The target is a YugN-like family protein: MKFEESGIEGLTADLNRLDDIMENEGFVRAGQWDYERVTYDRKFDMVEGRFYLRVFGYAIEGDVGARRAVIKLMTPLLGKYYYPHGVEYGEDEHFPPQLLKTSKTVLNSIKEKVSALEV

The starting binder is a nanobody, numbered sequentially along its chain: QVQLQESGGGLVQAGGSLRLSCAVSGIISRIEFMYWYRQAPGKQRELVAIIFRGGFGLYADSAKGRFTISRDNTKNTVYLQMDNLKPEDTAVYYCNADDSVGDYWGQGTQVTVSS

Co-folded model of the target and the binder:
Amino acid sequence: MKFEESGIEGLTADLNRLDDIMENEGFVRAGQWDYERVTYDRKFDMVEGRFYLRVFGYAIEGDVGARRAVIKLMTPLLGKYYYPHGVEYGEDEHFPPQLLKTSKTVLNSIKEKVSALEV
Amino acid sequence: QVQLQESGGGLVQAGGSLRLSCAVSGIISRIEFMYWYRQAPGKQRELVAIIFRGGFGLYADSAKGRFTISRDNTKNTVYLQMDNLKPEDTAVYYCNADDSVGDYWGQGTQVTVSS
Repeated sequence: MKFEESGIEGLTADLNRLDDIMENEGFVRAGQWDYERVTYDRKFDMVEGRFYLRVFGYAIEGDVGARRAVIKLMTPLLGKYYYPHGVEYGEDEHFPPQLLKTSKTVLNSIKEKVSALEV
Repeated sequence: QVQLQESGGGLVQAGGSLRLSCAVSGIISRIEFMYWYRQAPGKQRELVAIIFRGGFGLYADSAKGRFTISRDNTKNTVYLQMDNLKPEDTAVYYCNADDSVGDYWGQGTQVTVSS
């Protein structure tokens, strides 16, 4: 599922400040190798399954490995984890209504915090 | 073990189109993310597009409206359709895959756009 109306796509922030915002929103930085991109994951363990709210970004200035980057954010995604294949984001995925509500609330909080940092 | 091989690069005039292919050996269904990157001479490698296992894509600003990432699971192939090419699109284009086990890169394919 894409959150195209979240207002997050295209926002920019310094990497260190972005990391602080995302960590305070319960996200962790994921990914294996990264000089050019960041991935932030928030896991939801529910009766219906395991879900990830994911925010991707890429460096428009600097280098993520050196922690001196300006990151541009991409459209947030919500997906369901299927062992052992991984997370599925297709439009056919069904999500608990409360998870959708929580996801939108979290994304709006991120949008407000990141927008306040844009210089 | 996953191996990636790009193809479809070449010389094209500005305004033209190319279709890049990334052939994937191994189990493509375990790959959550497939990426196209590019690196121009003297520049840092940059993200172009992401495709998810669900088959939709996200794009960096430089690619939006001109490039389309797609996936054909029956052929184990990811594509980058590049339209309205500009000289600044000249780069080596890399396909990249990420799964729960590892991070895999192709050798790259040269795209050269002449004015």

The site spans several strands and their loops. The target offers a hydrophobic patch of Phe56, Tyr58, Met74, Leu77 and Tyr89, along with charged residues including Glu36, Arg37, Arg54 and Glu88. The nanobody meets it with CDR1, CDR2 and a good deal of framework. Nothing here has been measured: both the structures and the outcomes are computed predictions. Each round edits the best design so far, the template.

Round one puts serine in place of the binder's Gly54, a CDR2 residue that grazes target Glu88 and Gly90. The calculation disfavors it. No reliable pose emerges, so there are no contacts to explain why.

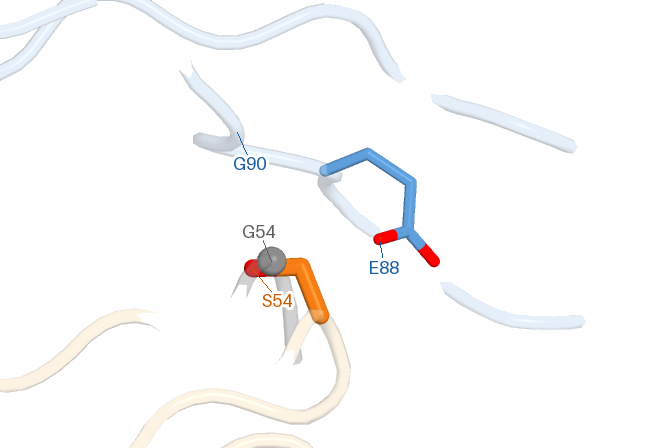
Serine (orange) in place of binder Gly54 (gray), with target Glu88 and Gly90 (blue). Here and below, any dashes link polar atoms that lie close in one sampled model; only those that persist from model to model count as bonds in the text.

Next comes alanine in place of CDR2's Leu58, which rests on target Met74. This is predicted to be deleterious. The binder cannot be placed with confidence, plausibly because a methyl group covers too little of the hydrophobic patch.

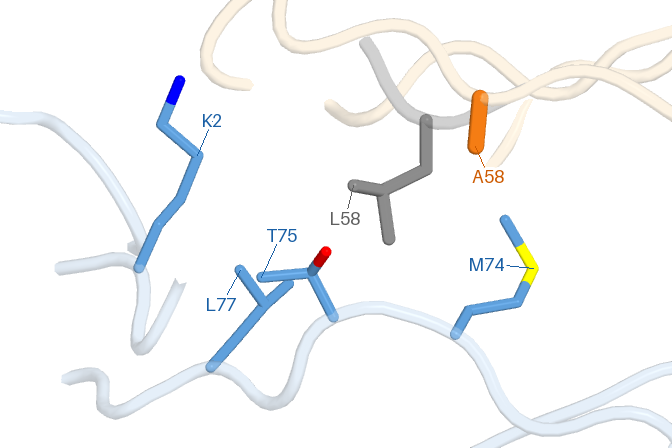
Alanine in place of binder Leu58, with target Lys2, Met74, Thr75 and Leu77.

Round three combines alanine in place of Tyr35, which lies against target Arg37, valine in place of Gly54, and arginine in place of binder Phe56, which contacts target Lys2, Leu77 and Tyr89. The variant scores below the template. Its pose is uncertain, and no single edit can be blamed.

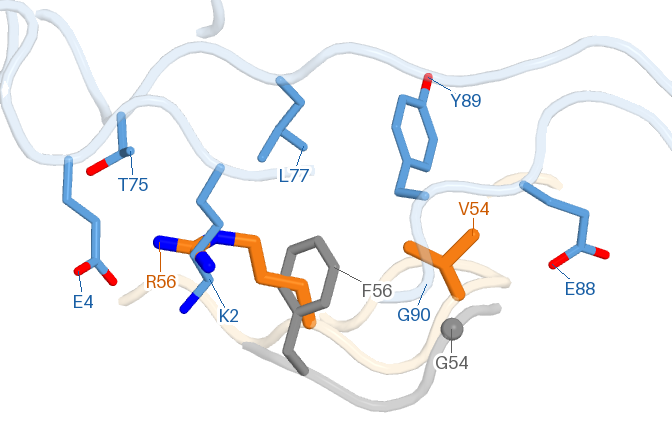
Binder Arg56 and Val54, laid onto the earlier pose, near target Lys2, Leu77, Glu88 and Tyr89.

Serine in place of Val101 changes a CDR3 residue with no lasting target contact. The edit is predicted to be neutral and is not kept. Serine finds no partner either, which probably explains the indifference.

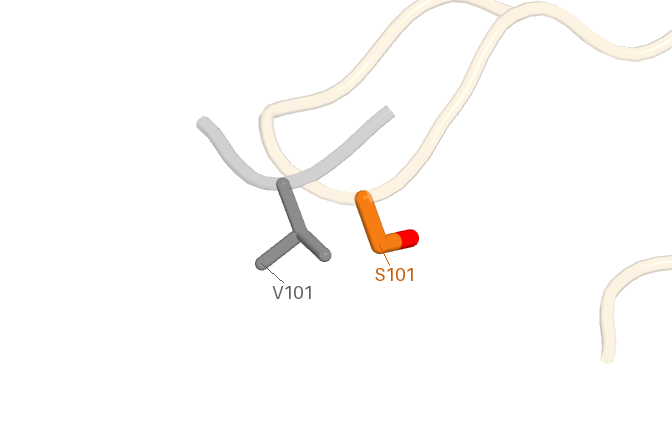
Serine in place of binder Val101, with no target residue close enough to draw.

Round five puts leucine in place of Glu32, tyrosine in place of Phe56 and leucine in place of Asp99 in the binder. Glu32 forms a salt bridge with target Arg54 and a hydrogen bond to the target's Val87 backbone, while Asp99 brushes target Gln32. The variant is predicted to bind more weakly. It has no dependable pose; losing the glutamate's polar bonds is one possible cause.

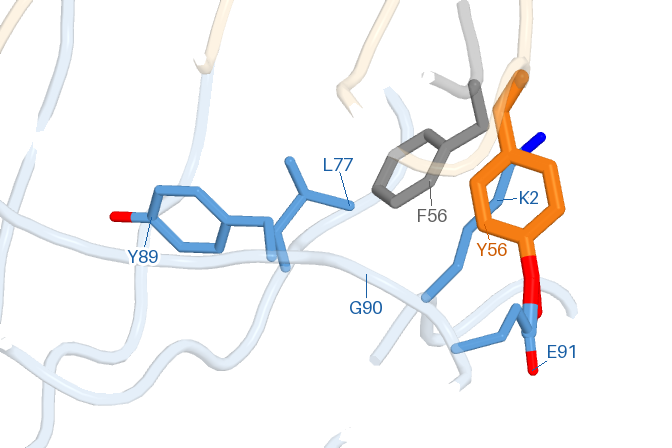
Tyrosine in place of binder Phe56, with target Lys2, Leu77 and Tyr89.

Still on the starting nanobody, round six puts histidine in place of Phe33, valine in place of Phe56 and asparagine in place of Asp103. Phe33, in CDR1, lies on target Arg54 and Phe56, and Asp103, in CDR3, skims target Trp33 and Arg37. The calculation strongly favors the set, which becomes the template.

His33 now hydrogen-bonds to target Arg54, and Asn103 to target Arg37, although Glu32 loses its salt bridge. Val56 keeps the old ring's partners and adds target Gly90 and Glu91, and the backbones of binder Arg53, Gly55 and Val56 bond to that of target Tyr89. The smaller side chain may let CDR2 settle closer, but the three edits share the credit.

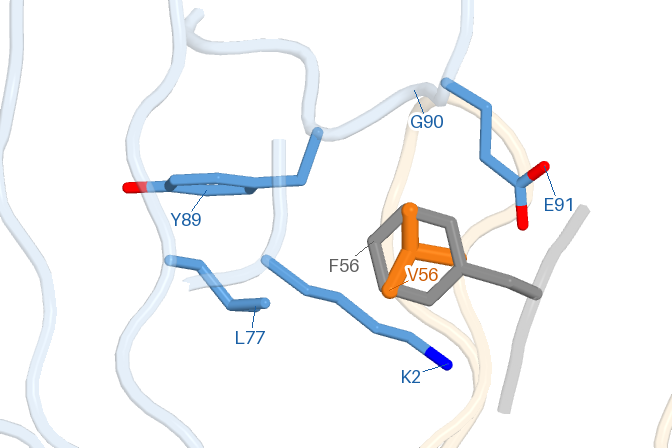
Valine in place of binder Phe56, with target Lys2, Leu77, Tyr89, Gly90 and Glu91.

Round seven puts tyrosine in place of Arg53 and serine in place of Gly57. The arginine lies along target His85 and Glu88 and bonds to the histidine's backbone; the glycine's backbone bonds to target Lys2. The pair is computed to be highly unfavorable. Tyr53 keeps the packing and Ser57 the bond, but the links to the target backbone at His85 and Tyr89 disappear, suggesting that packing alone is insufficient here.

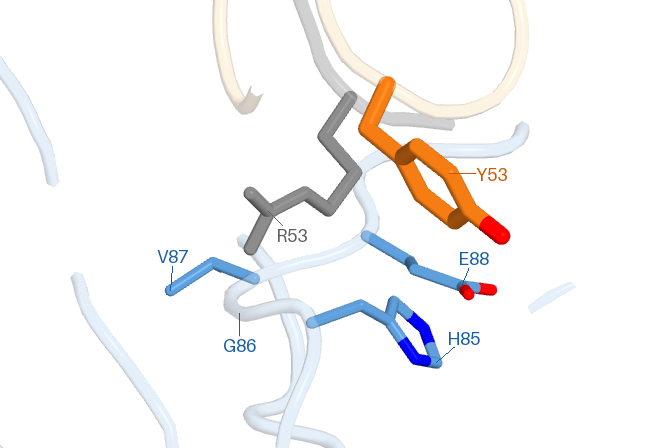
Tyrosine in place of binder Arg53, with target His85 through Glu88.

Serine in place of Gly54 and of Val101 now accompanies lysine in place of Gly55, whose backbone bonds to target Tyr89. The result scores far below the template. Ser54 leans on target Tyr89, while Lys55 and Arg53 lose their backbone bonds to it, as though the CDR2 turn had shifted.

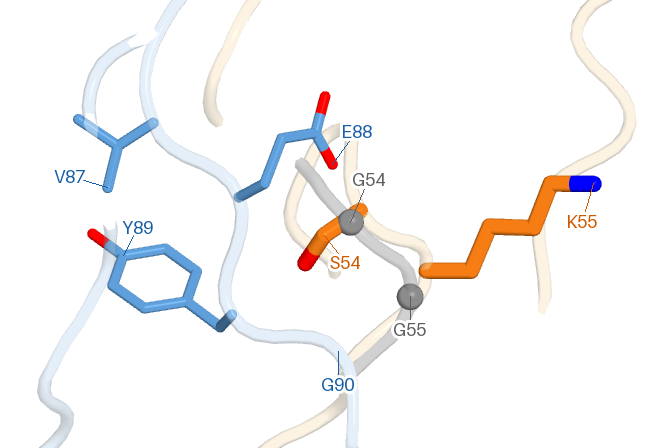
Serine and lysine in place of binder Gly54 and Gly55, with target Val87 through Gly90.

Round nine puts tyrosine in place of Arg53, serine in place of Gly54 and alanine in place of Gly57, in the stretch facing target His85, Glu88 and Lys2. Weaker binding is predicted. Tyr53 hardly reaches target Glu88, and Gly55 loses its bond to target Tyr89. Binder Arg30 picks up target His85 and Glu88, apparently without making up the loss.

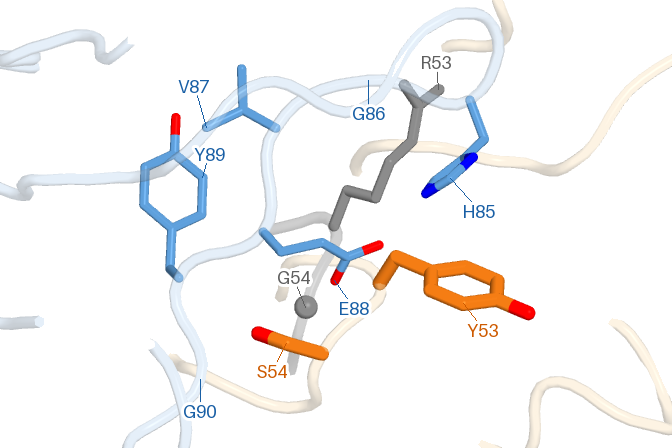
Tyrosine and serine in place of binder Arg53 and Gly54, with target His85 through Gly90.

Round ten isolates serine in place of Gly54, which in this template lightly touches target Glu88 through Gly90. It is strongly disfavored by the calculation. Ser54 presses on target Tyr89 while Arg53 stops packing against target His85 and Glu88, so the added side chain may dislodge its neighbor.

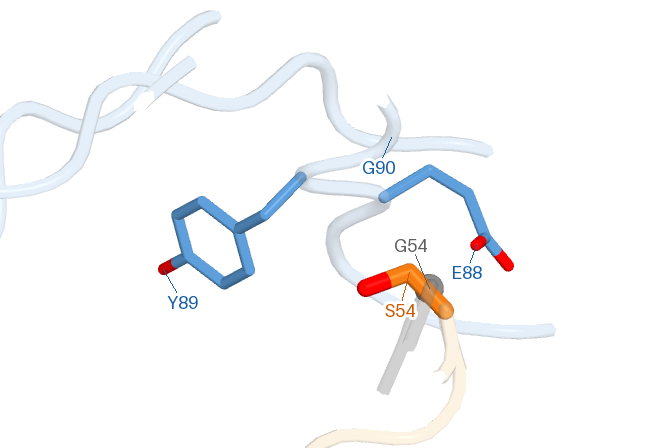
Serine in place of binder Gly54, with target Glu88, Tyr89 and Gly90.

Glutamine in place of His33, the partner of target Arg54, is next paired with tryptophan in place of Gly54. Together they are computed to be unfavorable. Gln33 trades its hydrogen bond for contact with target Phe56. Trp54 spreads over target His85 through Glu88, perhaps competing with Arg53, which loses its hold on target Glu88 and Tyr89.

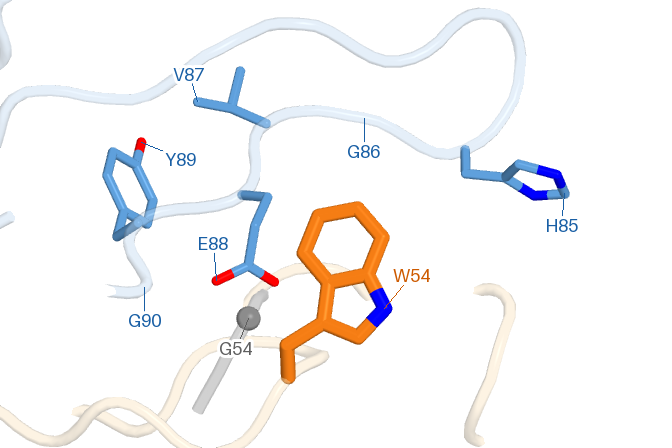
Tryptophan in place of binder Gly54, with target His85 through Gly90.

Round twelve tests only tyrosine in place of Arg53, beside target His85 and Glu88. This variant is predicted to bind much more weakly. The ring packs only against target His85, and CDR2's backbone bonds to target Tyr89 vanish. A flexible, positive arginine seems better suited to this stretch of backbone and its nearby glutamate.

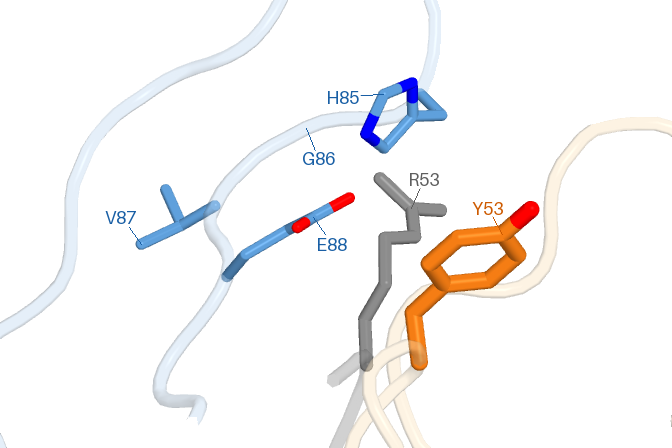
Tyrosine in place of binder Arg53, with target His85, Gly86, Val87 and Glu88.

In CDR3, serine goes in place of Gly102, which just reaches target Gln32. It scores about level with the template and is not carried forward. The contact stays marginal, so probably little depends on it.

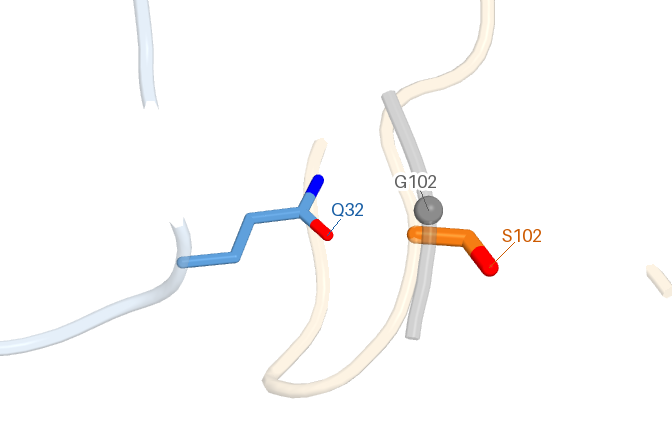
Serine in place of binder Gly102, with target Gln32.

Round fourteen puts threonine in place of Ile28, which has no stable target contact, and alanine in place of Phe52, which sits on target Phe56, Leu77 and Tyr89. The pair is predicted to be beneficial and becomes the template. Ala52 retains only target Tyr89. Glu32 regains its salt bridge with target Arg54 and Arg30 bonds to target Tyr83, while His33 and Arg53 lose hydrogen bonds to target Arg54 and His85, respectively. Removing the ring may let CDR1 reseat, though neither edit is tested alone.

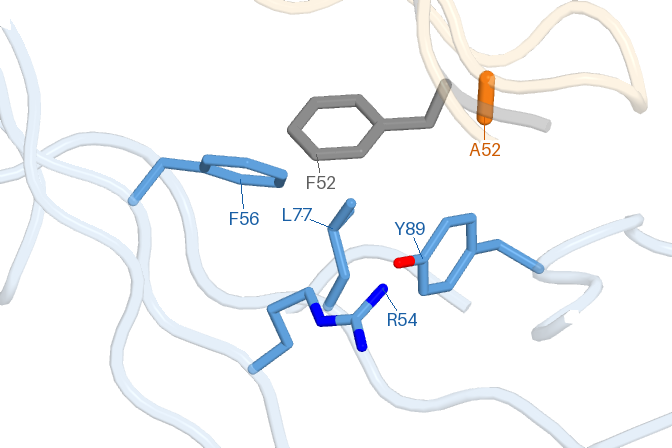
Alanine in place of binder Phe52, with target Arg54, Phe56, Leu77 and Tyr89.

Serine in place of Gly54 returns, with the glycine now grazing only target Glu88. The prediction is neutral, and glycine stays. Ser54 merely skims target Glu88 through Gly90, which suggests that its cost depends on how the surrounding loop sits.

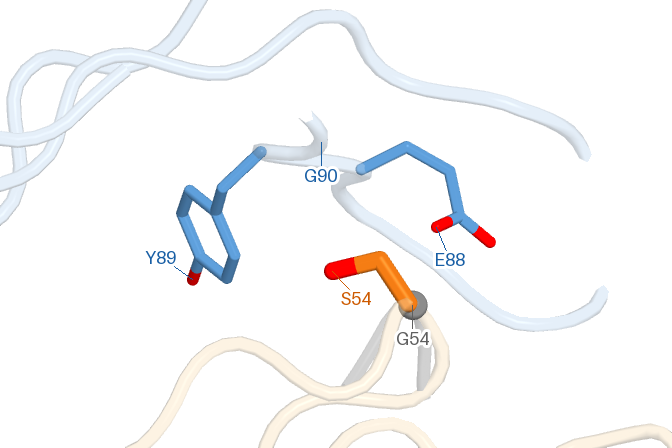
Serine in place of binder Gly54, beside target Glu88 through Gly90.

Round sixteen couples that edit with arginine in place of Tyr59, a binder residue in glancing contact with target Glu9 and Met74. The variant scores far below the template and has no trustworthy pose. Since serine alone is neutral here, the arginine is implicated, by itself or in combination; the tyrosine may help support CDR2.

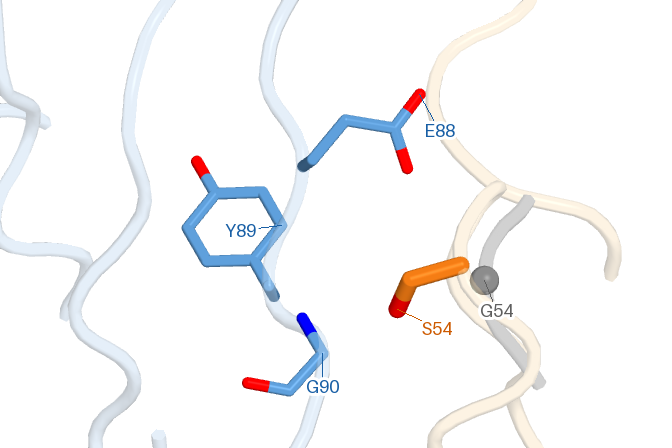
Serine in place of binder Gly54, near target Glu88, Tyr89 and Gly90.

Next, phenylalanine goes in place of Tyr35, proline in place of Val56 and asparagine in place of Asp99. Tyr35 rests on target Arg37, Val56 on target Lys2 and Tyr89, and Asp99's backbone bonds to target Trp33. The calculation disfavors the combination. Phe35 keeps its contact, but Pro56 exchanges target Tyr89 for Leu77, Asn99 loses the bond, and His33 no longer bonds to target Tyr89. A looser grip on that tyrosine may contribute.

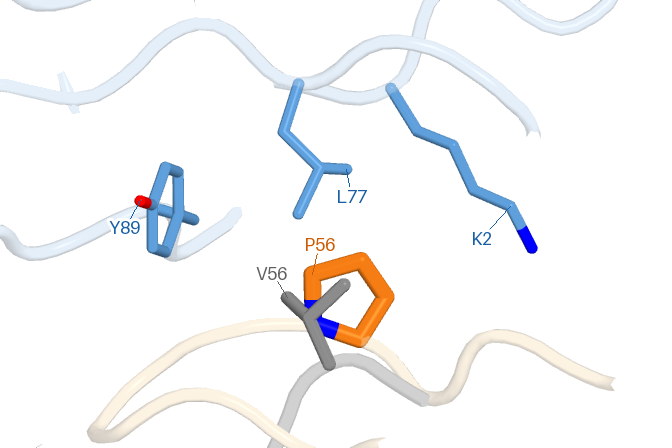
Proline in place of binder Val56, with target Lys2, Leu77 and Tyr89.

Round eighteen puts alanine in place of Gly57, whose backbone bonds to target Lys2. The variant is predicted to bind more tightly and is kept. That bond persists and no contact is gained, so the contacts do not explain the result; alanine might stiffen the loop.

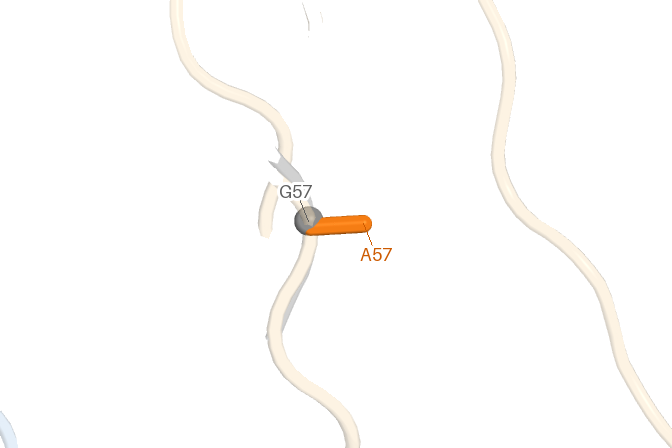
Alanine in place of binder Gly57, with no target residue close enough to draw.

The best design carries Thr28, His33, Ala52, Val56, Ala57 and Asn103, has a confidently modelled interface, and scores far above the start: QVQLQESGGGLVQAGGSLRLSCAVSGITSRIEHMYWYRQAPGKQRELVAIIARGGVALYADSAKGRFTISRDNTKNTVYLQMDNLKPEDTAVYYCNADDSVGNYWGQGTQVTVSS

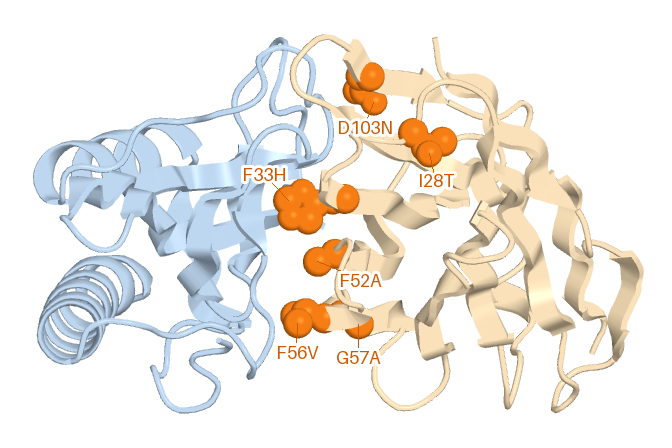
The final complex, with the target pale blue, the binder pale orange and the changed side chains as orange spheres.

For this target, the predictions favor a binder that covers the hydrophobic patch with aliphatic side chains: Leu47, Ile50, Val56 and Leu58. Polar partners surround them, with Glu32 at target Arg54, His33 at target Tyr89, and Tyr37, Asn96 and Asp98 at target Arg37. Framework Arg45, Asp61 and Lys64 pair with target Glu36, Lys72 and Glu9, though no edit tests them.

In CDR2 the calculation prefers arginine at 53, alanine at 57 and, as parts of combined edits, compact residues at 52 and 56. Glycine is the safest choice at 54, where serine is tolerated in only one template. The predictions argue against tyrosine at 53, trimming Leu58 to alanine and, less directly, arginine at 59, while serine at binder position 101 or 102 makes little difference.